# Swapping side chains on a minibinder for minor tail protein

The target is minor tail protein: MPMDARKAIREVIESIPNLFGITRGVTIGAEGQTETVLYTQAQVADIIASILPDALKTKGHVVIALPGVETYESGRQYVRVPITAQPWSDGAVRISPHGDQVAIRNVPDKLSMQDAPALASALMAAHTLWRRDTRKPISQA

The starting binder: NNNAGLLPDGEMRALARAFLLLIIEADHKGEEYEIIDEVFSAEARTLRITIRMPDGTTYDYEAVQ

Computed backbone of the complex, before any changes:
């Protein structure tokens, strides 16, 4: 999931109709002979997507793909946390019945940095759901 | 190039500039360059940025809405 940030950005930019046509020109020789490169929308999107995540990191922002929120049979919501040292059993971020707390379950106290993004993204997925739910009912009040 | 969906002038200029600078960075990554001209035309819906590379070569980058 996190490895798709560039794809997500590229698809968003590529989907914007008629945003910009972009060209690059260079003048060659004293007579002013011009060579022109026309960038397609797909090329522009790919270029922007290849640079933007790193540029955002220099500003303290990281682009993270959020895992899906799942539901136990009880109706309790949770997010799976895959752990490379624990392939037989996923960790979990469980969302409290009131939706205002998370519990971290079956995640080692000492977590490989390789697995840190899985836990971080799971926590952010739970938080994003809570924020959406707490802002949702303006029209219902 | 129709009127539907045209950005207001200030927003068009800012977004076009961001796109052009990112493309310039991708094309010339690792080299310093100097912006020697920048021309916005609201009538033409264009932003043109001219850069000069250390070897003296100039490039004209243009975005048009």
């Amino acid at each position: 999931m996190p490895m798709d940030a560039r794809k997500a950005i590229r698809e968003v930019i590529e989907s914007i109709p008629n945003l910009f046509g972009i060209t690059r020109g260079v003048t060659i020789g004293a007579e002013g002979q011009t060579e022109t490169v026309l960038y397609t929308q797909a090329q522009v999107a790919d270029i922007i997507a290849s640079i933007l995540p790193d540029a955002l990191k220099t500003k303290g922002h990281v682009v993270i793909a959020l895992p899906g929120v799942e539901t136990y049979e009880s109706g309790r919501q949770y997010v799976r946390v895959p752990i490379t040292a624990q392939p037989w059993s996923d960790g979990a971020v469980r969302i409290s019945p009131h939706g205002d707390q998370v519990a971290i379950r079956n995640v080692p106290d000492k977590l490989s940095m390789q697995d840190a993004p899985a836990l971080a993204s799971a926590l952010m997925a739970a938080h994003t759901l809570w924020r959406r739910d707490t802002r949702k009912p303006i029209s219902q009040a | 190039n129709n009127n539907a969906g045209l950005l207001p002038d200030g927003e068009m200029r800012a977004l076009a500039r961001a796109f052009l600078l990112l493309i310039i960075e991708a094309d010339h990554k690792g080299e310093e360059y100097e912006i020697i001209d920048e021309v916005f035309s609201a009538e033409a819906r264009t932003l043109r940025i001219t850069i000069r590379m250390p070897d003296g070569t100039t490039y004209d980058y243009e975005a048009v809405q």

The structures and binding outcomes here are computed predictions, so experiments might show something different.

## The central helix and the pairing strand

Step 1 gives the binder alanine in place of Phe19, glutamate in place of Asp27 and arginine in place of Val64. On the binder's first helix, Phe19 nestles among target Ile13, Leu19, Phe20, Ile22, Val44 and Ile48, while Asp27 makes a salt bridge with target Arg24 and a hydrogen bond to target Tyr39. Val64, on the third strand, pairs backbones with target Gly21.

Should the binder carry these swaps, its predicted affinity falls, so the starting design remains the baseline, the design each step builds on. The variant finds no reliable placement. Losing a large ring from a hydrophobic pocket is the likeliest cause, though the swaps are not separated.

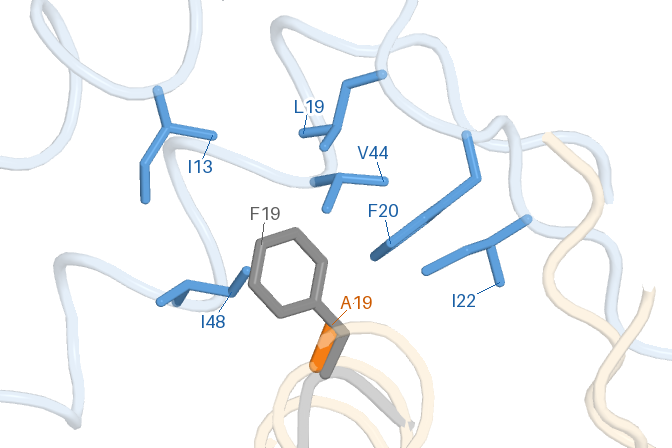
Alanine in place of binder Phe19 near target Phe20, Ile22, Val44 and Ile48, with the old side chain gray, the new one orange and target residues blue. Dashes in these pictures mark polar contacts in a single prediction; the text follows the consensus of the predictions, so the two can differ.

Step 2 puts phenylalanine in place of Met12 and serine in place of Asp60. Met12, on the helix, rests against target Phe20, and Asp60, on the strand, shares a backbone hydrogen bond with target Gly25.

The prediction for this pair reads: probably a better binder. Both swaps enter the baseline, each keeping the old residue's partner. Phe12 may suit target Phe20 by offering ring-against-ring packing, but neither swap can take sole credit.

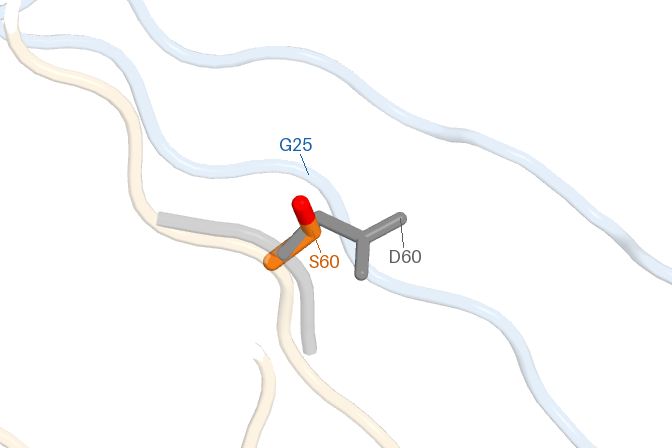
Serine in place of binder Asp60, beside target Gly25.

## The strand's end and target Phe20

Step 3 tries lysine in place of Gln65, the binder's C-terminal residue, which only grazes target Asn18 and Phe20.

Modelling the swap suggests essentially unchanged binding, and the baseline stays. Lys65 just brushes target Phe20, so this position probably contributes little with either polar side chain.

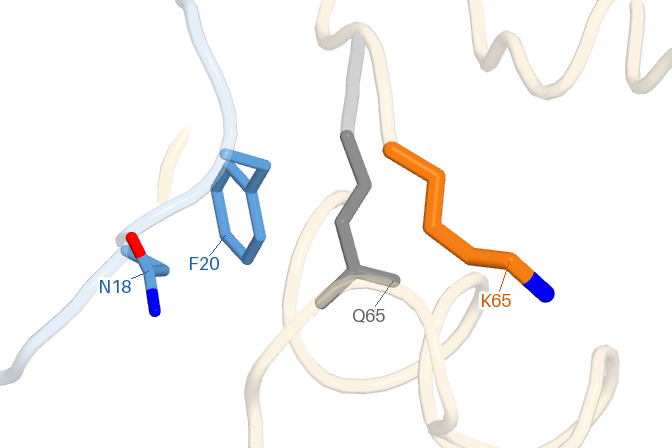
Lysine in place of binder Gln65, near target Asn18 and Phe20.

Step 4 puts leucine in place of Ala63, a strand residue whose methyl group lies against target Phe20.

What this swap does to predicted binding is weaken it, so Ala63 stays. Leu63 reaches both Phe20 and Ile22 of the target, but binder Ala16 loses target Phe20, and binder Phe19 loses target Ile22 and Val44. The larger side chain seems to wedge the helix away, gaining a contact at its neighbours' expense.

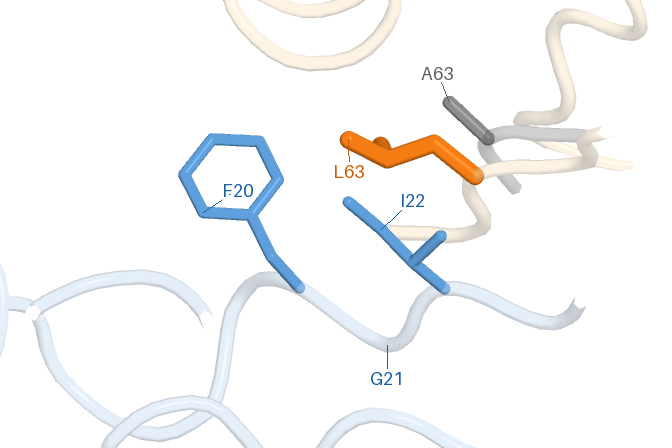
Leucine in place of binder Ala63, with target Phe20, Gly21 and Ile22.

## The helix's hydrophobic face and the strand beside it

Step 5 combines arginine in place of Phe19, phenylalanine in place of Leu22 and threonine in place of Ser60. Phe19 fills the hydrophobic pocket, Leu22 leans on target Ile48 and Ile51, and Ser60 pairs with target Gly25.

If these swaps were made, binding would be expected to suffer badly, and they are dropped. No dependable bound arrangement emerges. Burying arginine's charge among nonpolar side chains is a plausible cause, although the other swaps may contribute.

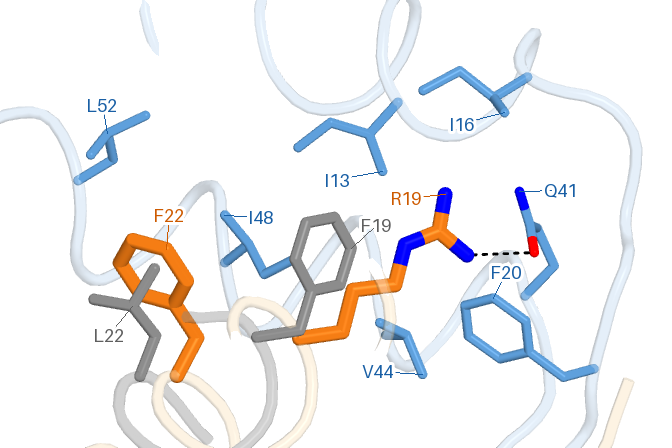
Arginine in place of binder Phe19 and phenylalanine in place of Leu22, with target Ile13, Phe20, Val44, Ile48 and Leu52.

Step 6 brings isoleucine in place of Phe12, tyrosine in place of Ala16 and threonine in place of Glu62. Phe12 and Ala16 both touch target Phe20, while Glu62 pairs backbones with target Thr23.

The combination appears to impair modelled binding and is not kept. Thr62 retains the backbone bond, but Ile12 has no lasting contact and Tyr16 meets target Leu19 instead. Binder Leu15 also loses target Phe20, and binder Phe19 and Ile23 lose target Ile22. This points to disturbed helix packing, perhaps because tyrosine overfills alanine's space.

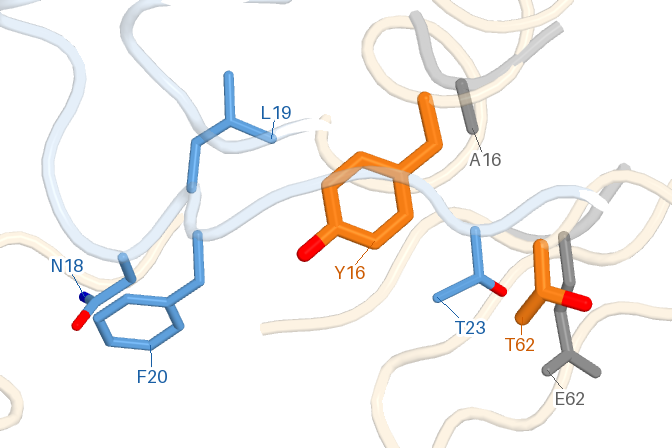
Threonine in place of binder Glu62 and tyrosine in place of Ala16, with target Asn18, Leu19, Phe20 and Thr23.

Step 7 uses tryptophan in place of Leu15, phenylalanine in place of Leu22 and leucine in place of Tyr61. Leu15 touches target Phe20, Leu22 meets target Ile48 and Ile51, and Tyr61 lies along target Arg24.

Should the binder carry all three, its predicted affinity drops steeply, so the baseline stands. The complex is too uncertain to read contacts from. Bulkier rings may crowd the helix face, and leucine lacks the flat surface that tyrosine offers an arginine.

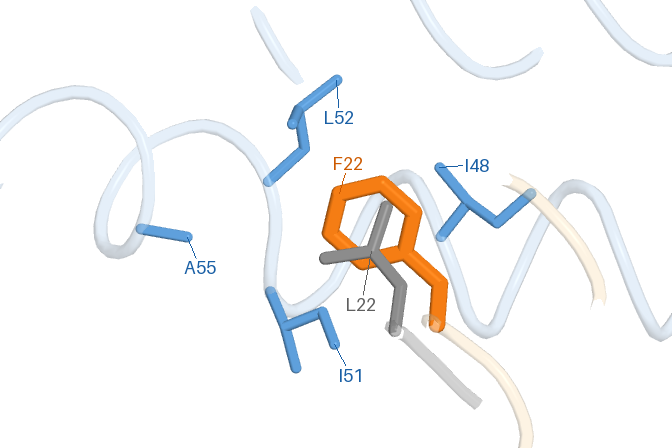
Phenylalanine in place of binder Leu22, near target Ile48, Ile51, Leu52 and Ala55.

Step 8 puts phenylalanine in place of Leu15 and isoleucine in place of Ala16, helix neighbours that both contact target Phe20.

The computed verdict: probably a much worse binder, and neither swap is retained. The binder has no well-defined position on the target. Enlarging both residues may leave too little room for the ring of target Phe20.

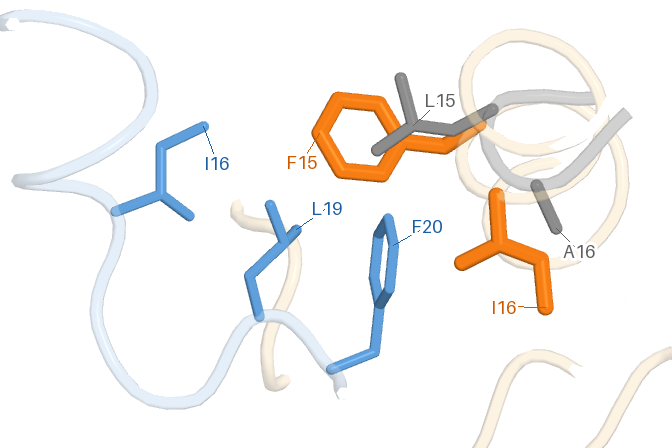
Phenylalanine in place of binder Leu15 and isoleucine in place of Ala16, with target Ile16, Leu19 and Phe20.

Step 9 introduces arginine in place of Thr58 and arginine in place of Val64. Thr58 pairs backbones with target Thr27 and makes a further hydrogen bond to that residue's backbone. Val64 pairs with target Gly21 and rests against it.

Modelling suggests about the same binding, and the baseline is unchanged. Both arginines keep the backbone pairing, though the additional contacts vanish. These positions probably work mainly through the main chain.

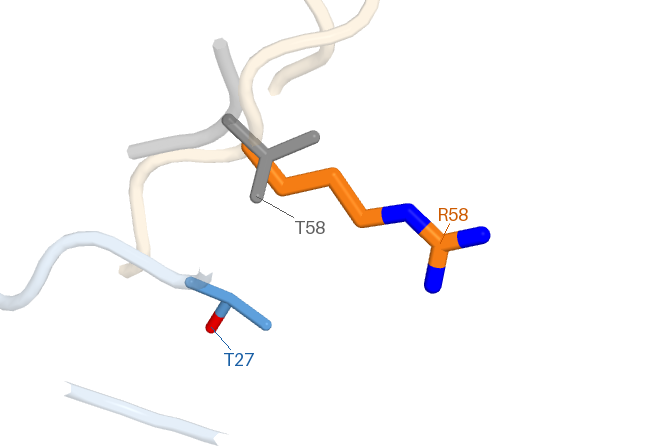
Arginine in place of binder Thr58, beside target Thr27.

Step 10 tries glutamine in place of Ile23, a helix residue surrounded by target Ile22, Tyr39, Val44 and Ile47.

If this swap were made, predicted binding would be severely compromised, so Ile23 stays. No trustworthy docking remains. Here a single swap is responsible, probably because it brings a polar amide into a largely greasy site with few hydrogen-bond partners.

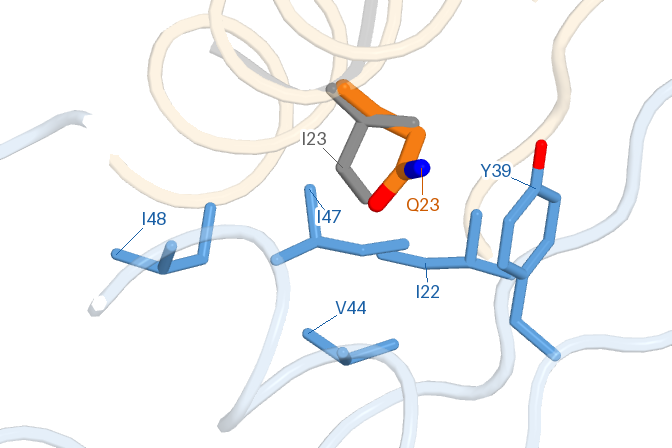
Glutamine in place of binder Ile23, overlaid on the baseline's pose, with target Ile22, Tyr39, Val44, Ile47 and Ile48.

## Around target Arg24 and Gly25

Step 11 combines serine in place of Asp9, leucine in place of Glu25 and glutamate in place of Asp27, all on the helix. Asp9 has no consistent target partner, Glu25 touches target Ile51, and Asp27 bonds to target Arg24 and Tyr39.

The set appears to improve modelled binding, and all three join the baseline. Ser9 stays out of contact, and Leu25 lies on target Ile51. Glu27 keeps the salt bridge and hydrogen bond and now also presses against target Tyr39, which binder Ile23 no longer touches. Leucine's nonpolar surface and glutamate's longer reach could each help. Glu27's presence here also makes it a less likely culprit in step 1.

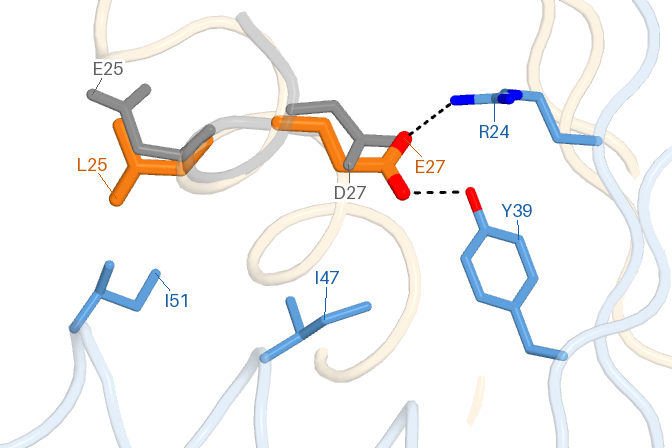
Glutamate in place of binder Asp27 and leucine in place of Glu25, with target Arg24, Tyr39, Ile47 and Ile51.

Step 12 puts aspartate in place of Ser60, returning the starting residue to the position paired with target Gly25.

What this swap does to predicted binding is strengthen it, and Asp60 enters the baseline. The backbone bond persists and binder Leu22 loses target Ile51, so the contacts do not explain the gain. In hindsight, Phe12 may have driven step 2, though the surrounding sequence has since changed.

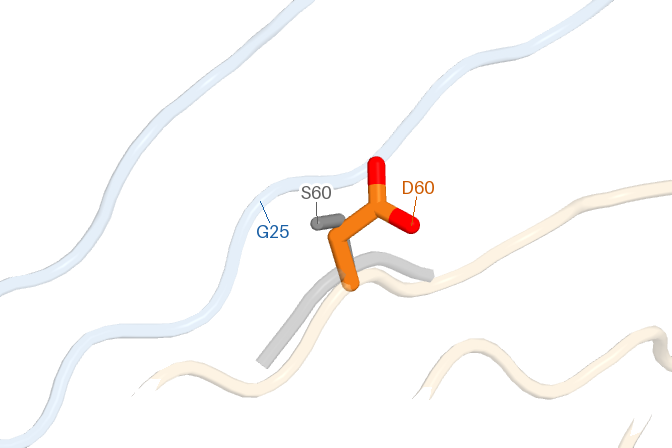
Aspartate in place of binder Ser60, beside target Gly25.

Step 13 has leucine in place of Phe12, tryptophan in place of Tyr61 and phenylalanine in place of Gln65. Phe12 sits against target Phe20, Gln65 skims the same ring, and Tyr61 flanks target Arg24.

Should the binder carry these swaps, its computed affinity falls sharply, so they are discarded. No convincing complex is predicted. Tryptophan may fit poorly beside target Arg24, or losing the Phe12 ring may matter, but the effects cannot be separated.

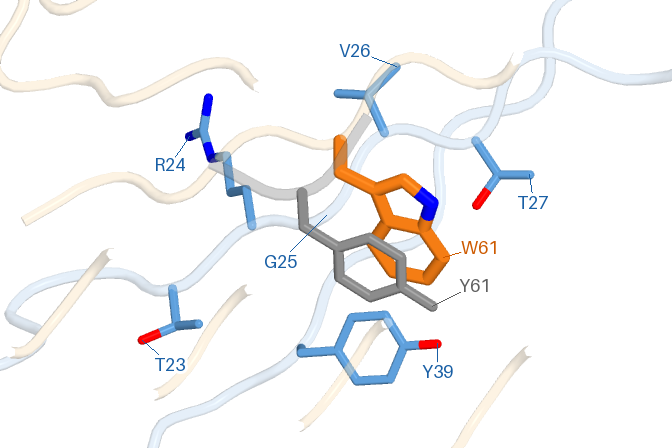
Tryptophan in place of binder Tyr61, with target Thr23 through Thr27 and Tyr39.

Step 14 puts glutamine in place of Ala4 and isoleucine in place of Glu27. Ala4, in a loop, hardly reaches target Asn18, whereas Glu27 bonds to target Arg24 and Tyr39.

The prediction here: probably a far weaker binder, leaving the baseline as it is. Gln4 finds no stable contact, and Ile27 only brushes target Arg24, Tyr39 and Ile47. Binder Phe19 and Ile23 lose target Ile22, and binder Val64 loses its packing against target Gly21. The likely cause is that isoleucine can supply neither the salt bridge nor the hydrogen bond.

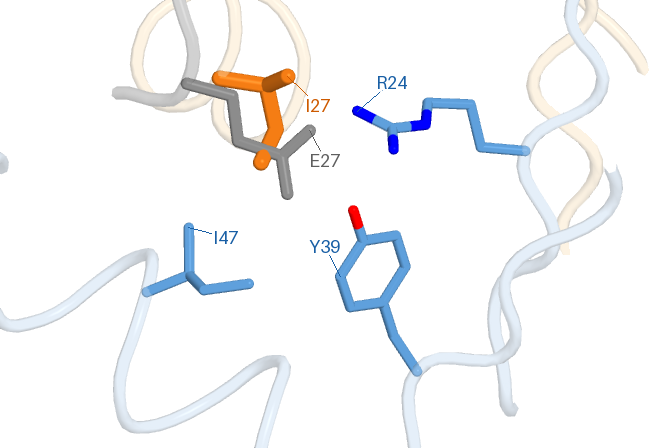
Isoleucine in place of binder Glu27, with target Arg24, Tyr39 and Ile47.

Step 15 tries lysine in place of Glu27, the partner of target Arg24 and Tyr39, and glutamate in place of Asp60, which pairs with target Gly25.

Modelling suggests much poorer binding, and neither swap is kept. Lys27 holds on to target Tyr39, but the salt bridge is gone. The binder shifts, with Glu60 now pairing with target Val26. Binder Leu15 trades target Phe20 for Leu19, binder Ala16 loses target Phe20, and binder Phe19 loses target Ile22. Repulsion between the lysine and target Arg24 plausibly contributes to the slip.

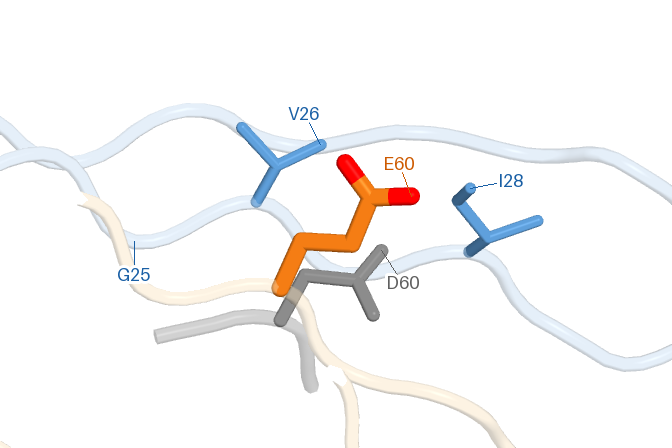
Glutamate in place of binder Asp60, with target Gly25, Val26 and Ile28.

Step 16 combines valine in place of Leu15, isoleucine in place of Ala16 and phenylalanine in place of Tyr61. The two helix residues contact target Phe20, and Tyr61 contacts target Arg24.

These swaps appear to impair predicted binding greatly, and the baseline stays. The variant cannot be placed with any certainty. Valine and isoleucine branch close to the backbone, which may suit this closely packed helix poorly, while the cost of losing tyrosine's hydroxyl is unknown.

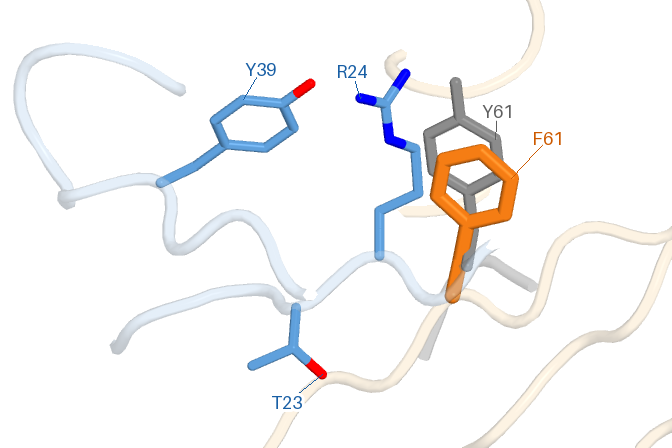
Phenylalanine in place of binder Tyr61, with target Thr23, Arg24 and Tyr39.

## The whole interface

The best design comes from step 12 and is predicted to bind far better than the start. It differs by Ser9, Phe12, Leu25 and Glu27.

Its sequence: NNNAGLLPSGEFRALARAFLLLIILAEHKGEEYEIIDEVFSAEARTLRITIRMPDGTTYDYEAVQ

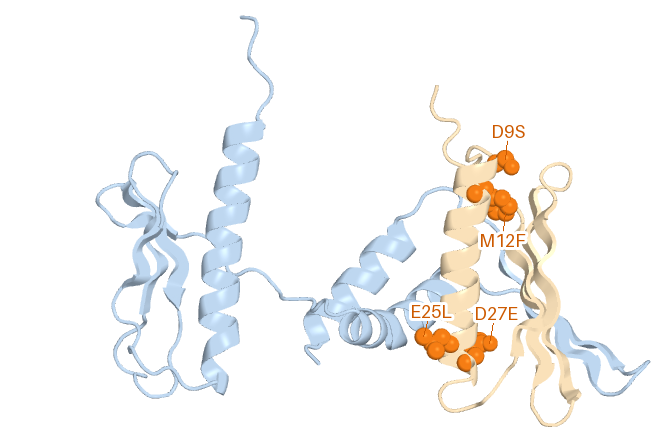
The final complex, with the target pale blue, the binder pale orange and the side chains that differ from the start as orange spheres.

The predictions favor a hydrophobic helix face centred on binder Phe19 and Ile23, set against target Ile22, Val44 and their neighbours. Around target Phe20, they favor an aromatic ring at binder position 12, leucine at 15 and small residues at 16 and 63. Further along, the best design covers target Ile48, Ile51 and Leu52 with binder Leu22, Leu25 and Ala26. Among these preferences, only Ile23 and Ala63 rest on single swaps.

At target Arg24 and Tyr39, the predictions favor an acid at binder position 27, glutamate in the best design, with binder Tyr59 and Tyr61 lying against the arginine. Binder positions 58, 60, 62 and 64 supply backbone pairing, with aspartate preferred over serine at 60 and arginine tolerated at 58 and 64. The changes to avoid, on these predictions, are shrinking Phe19, putting polar or charged groups at 19 or 23, adding bulk at 15, 16, 22 or 63, and removing or reversing the negative charge at 27.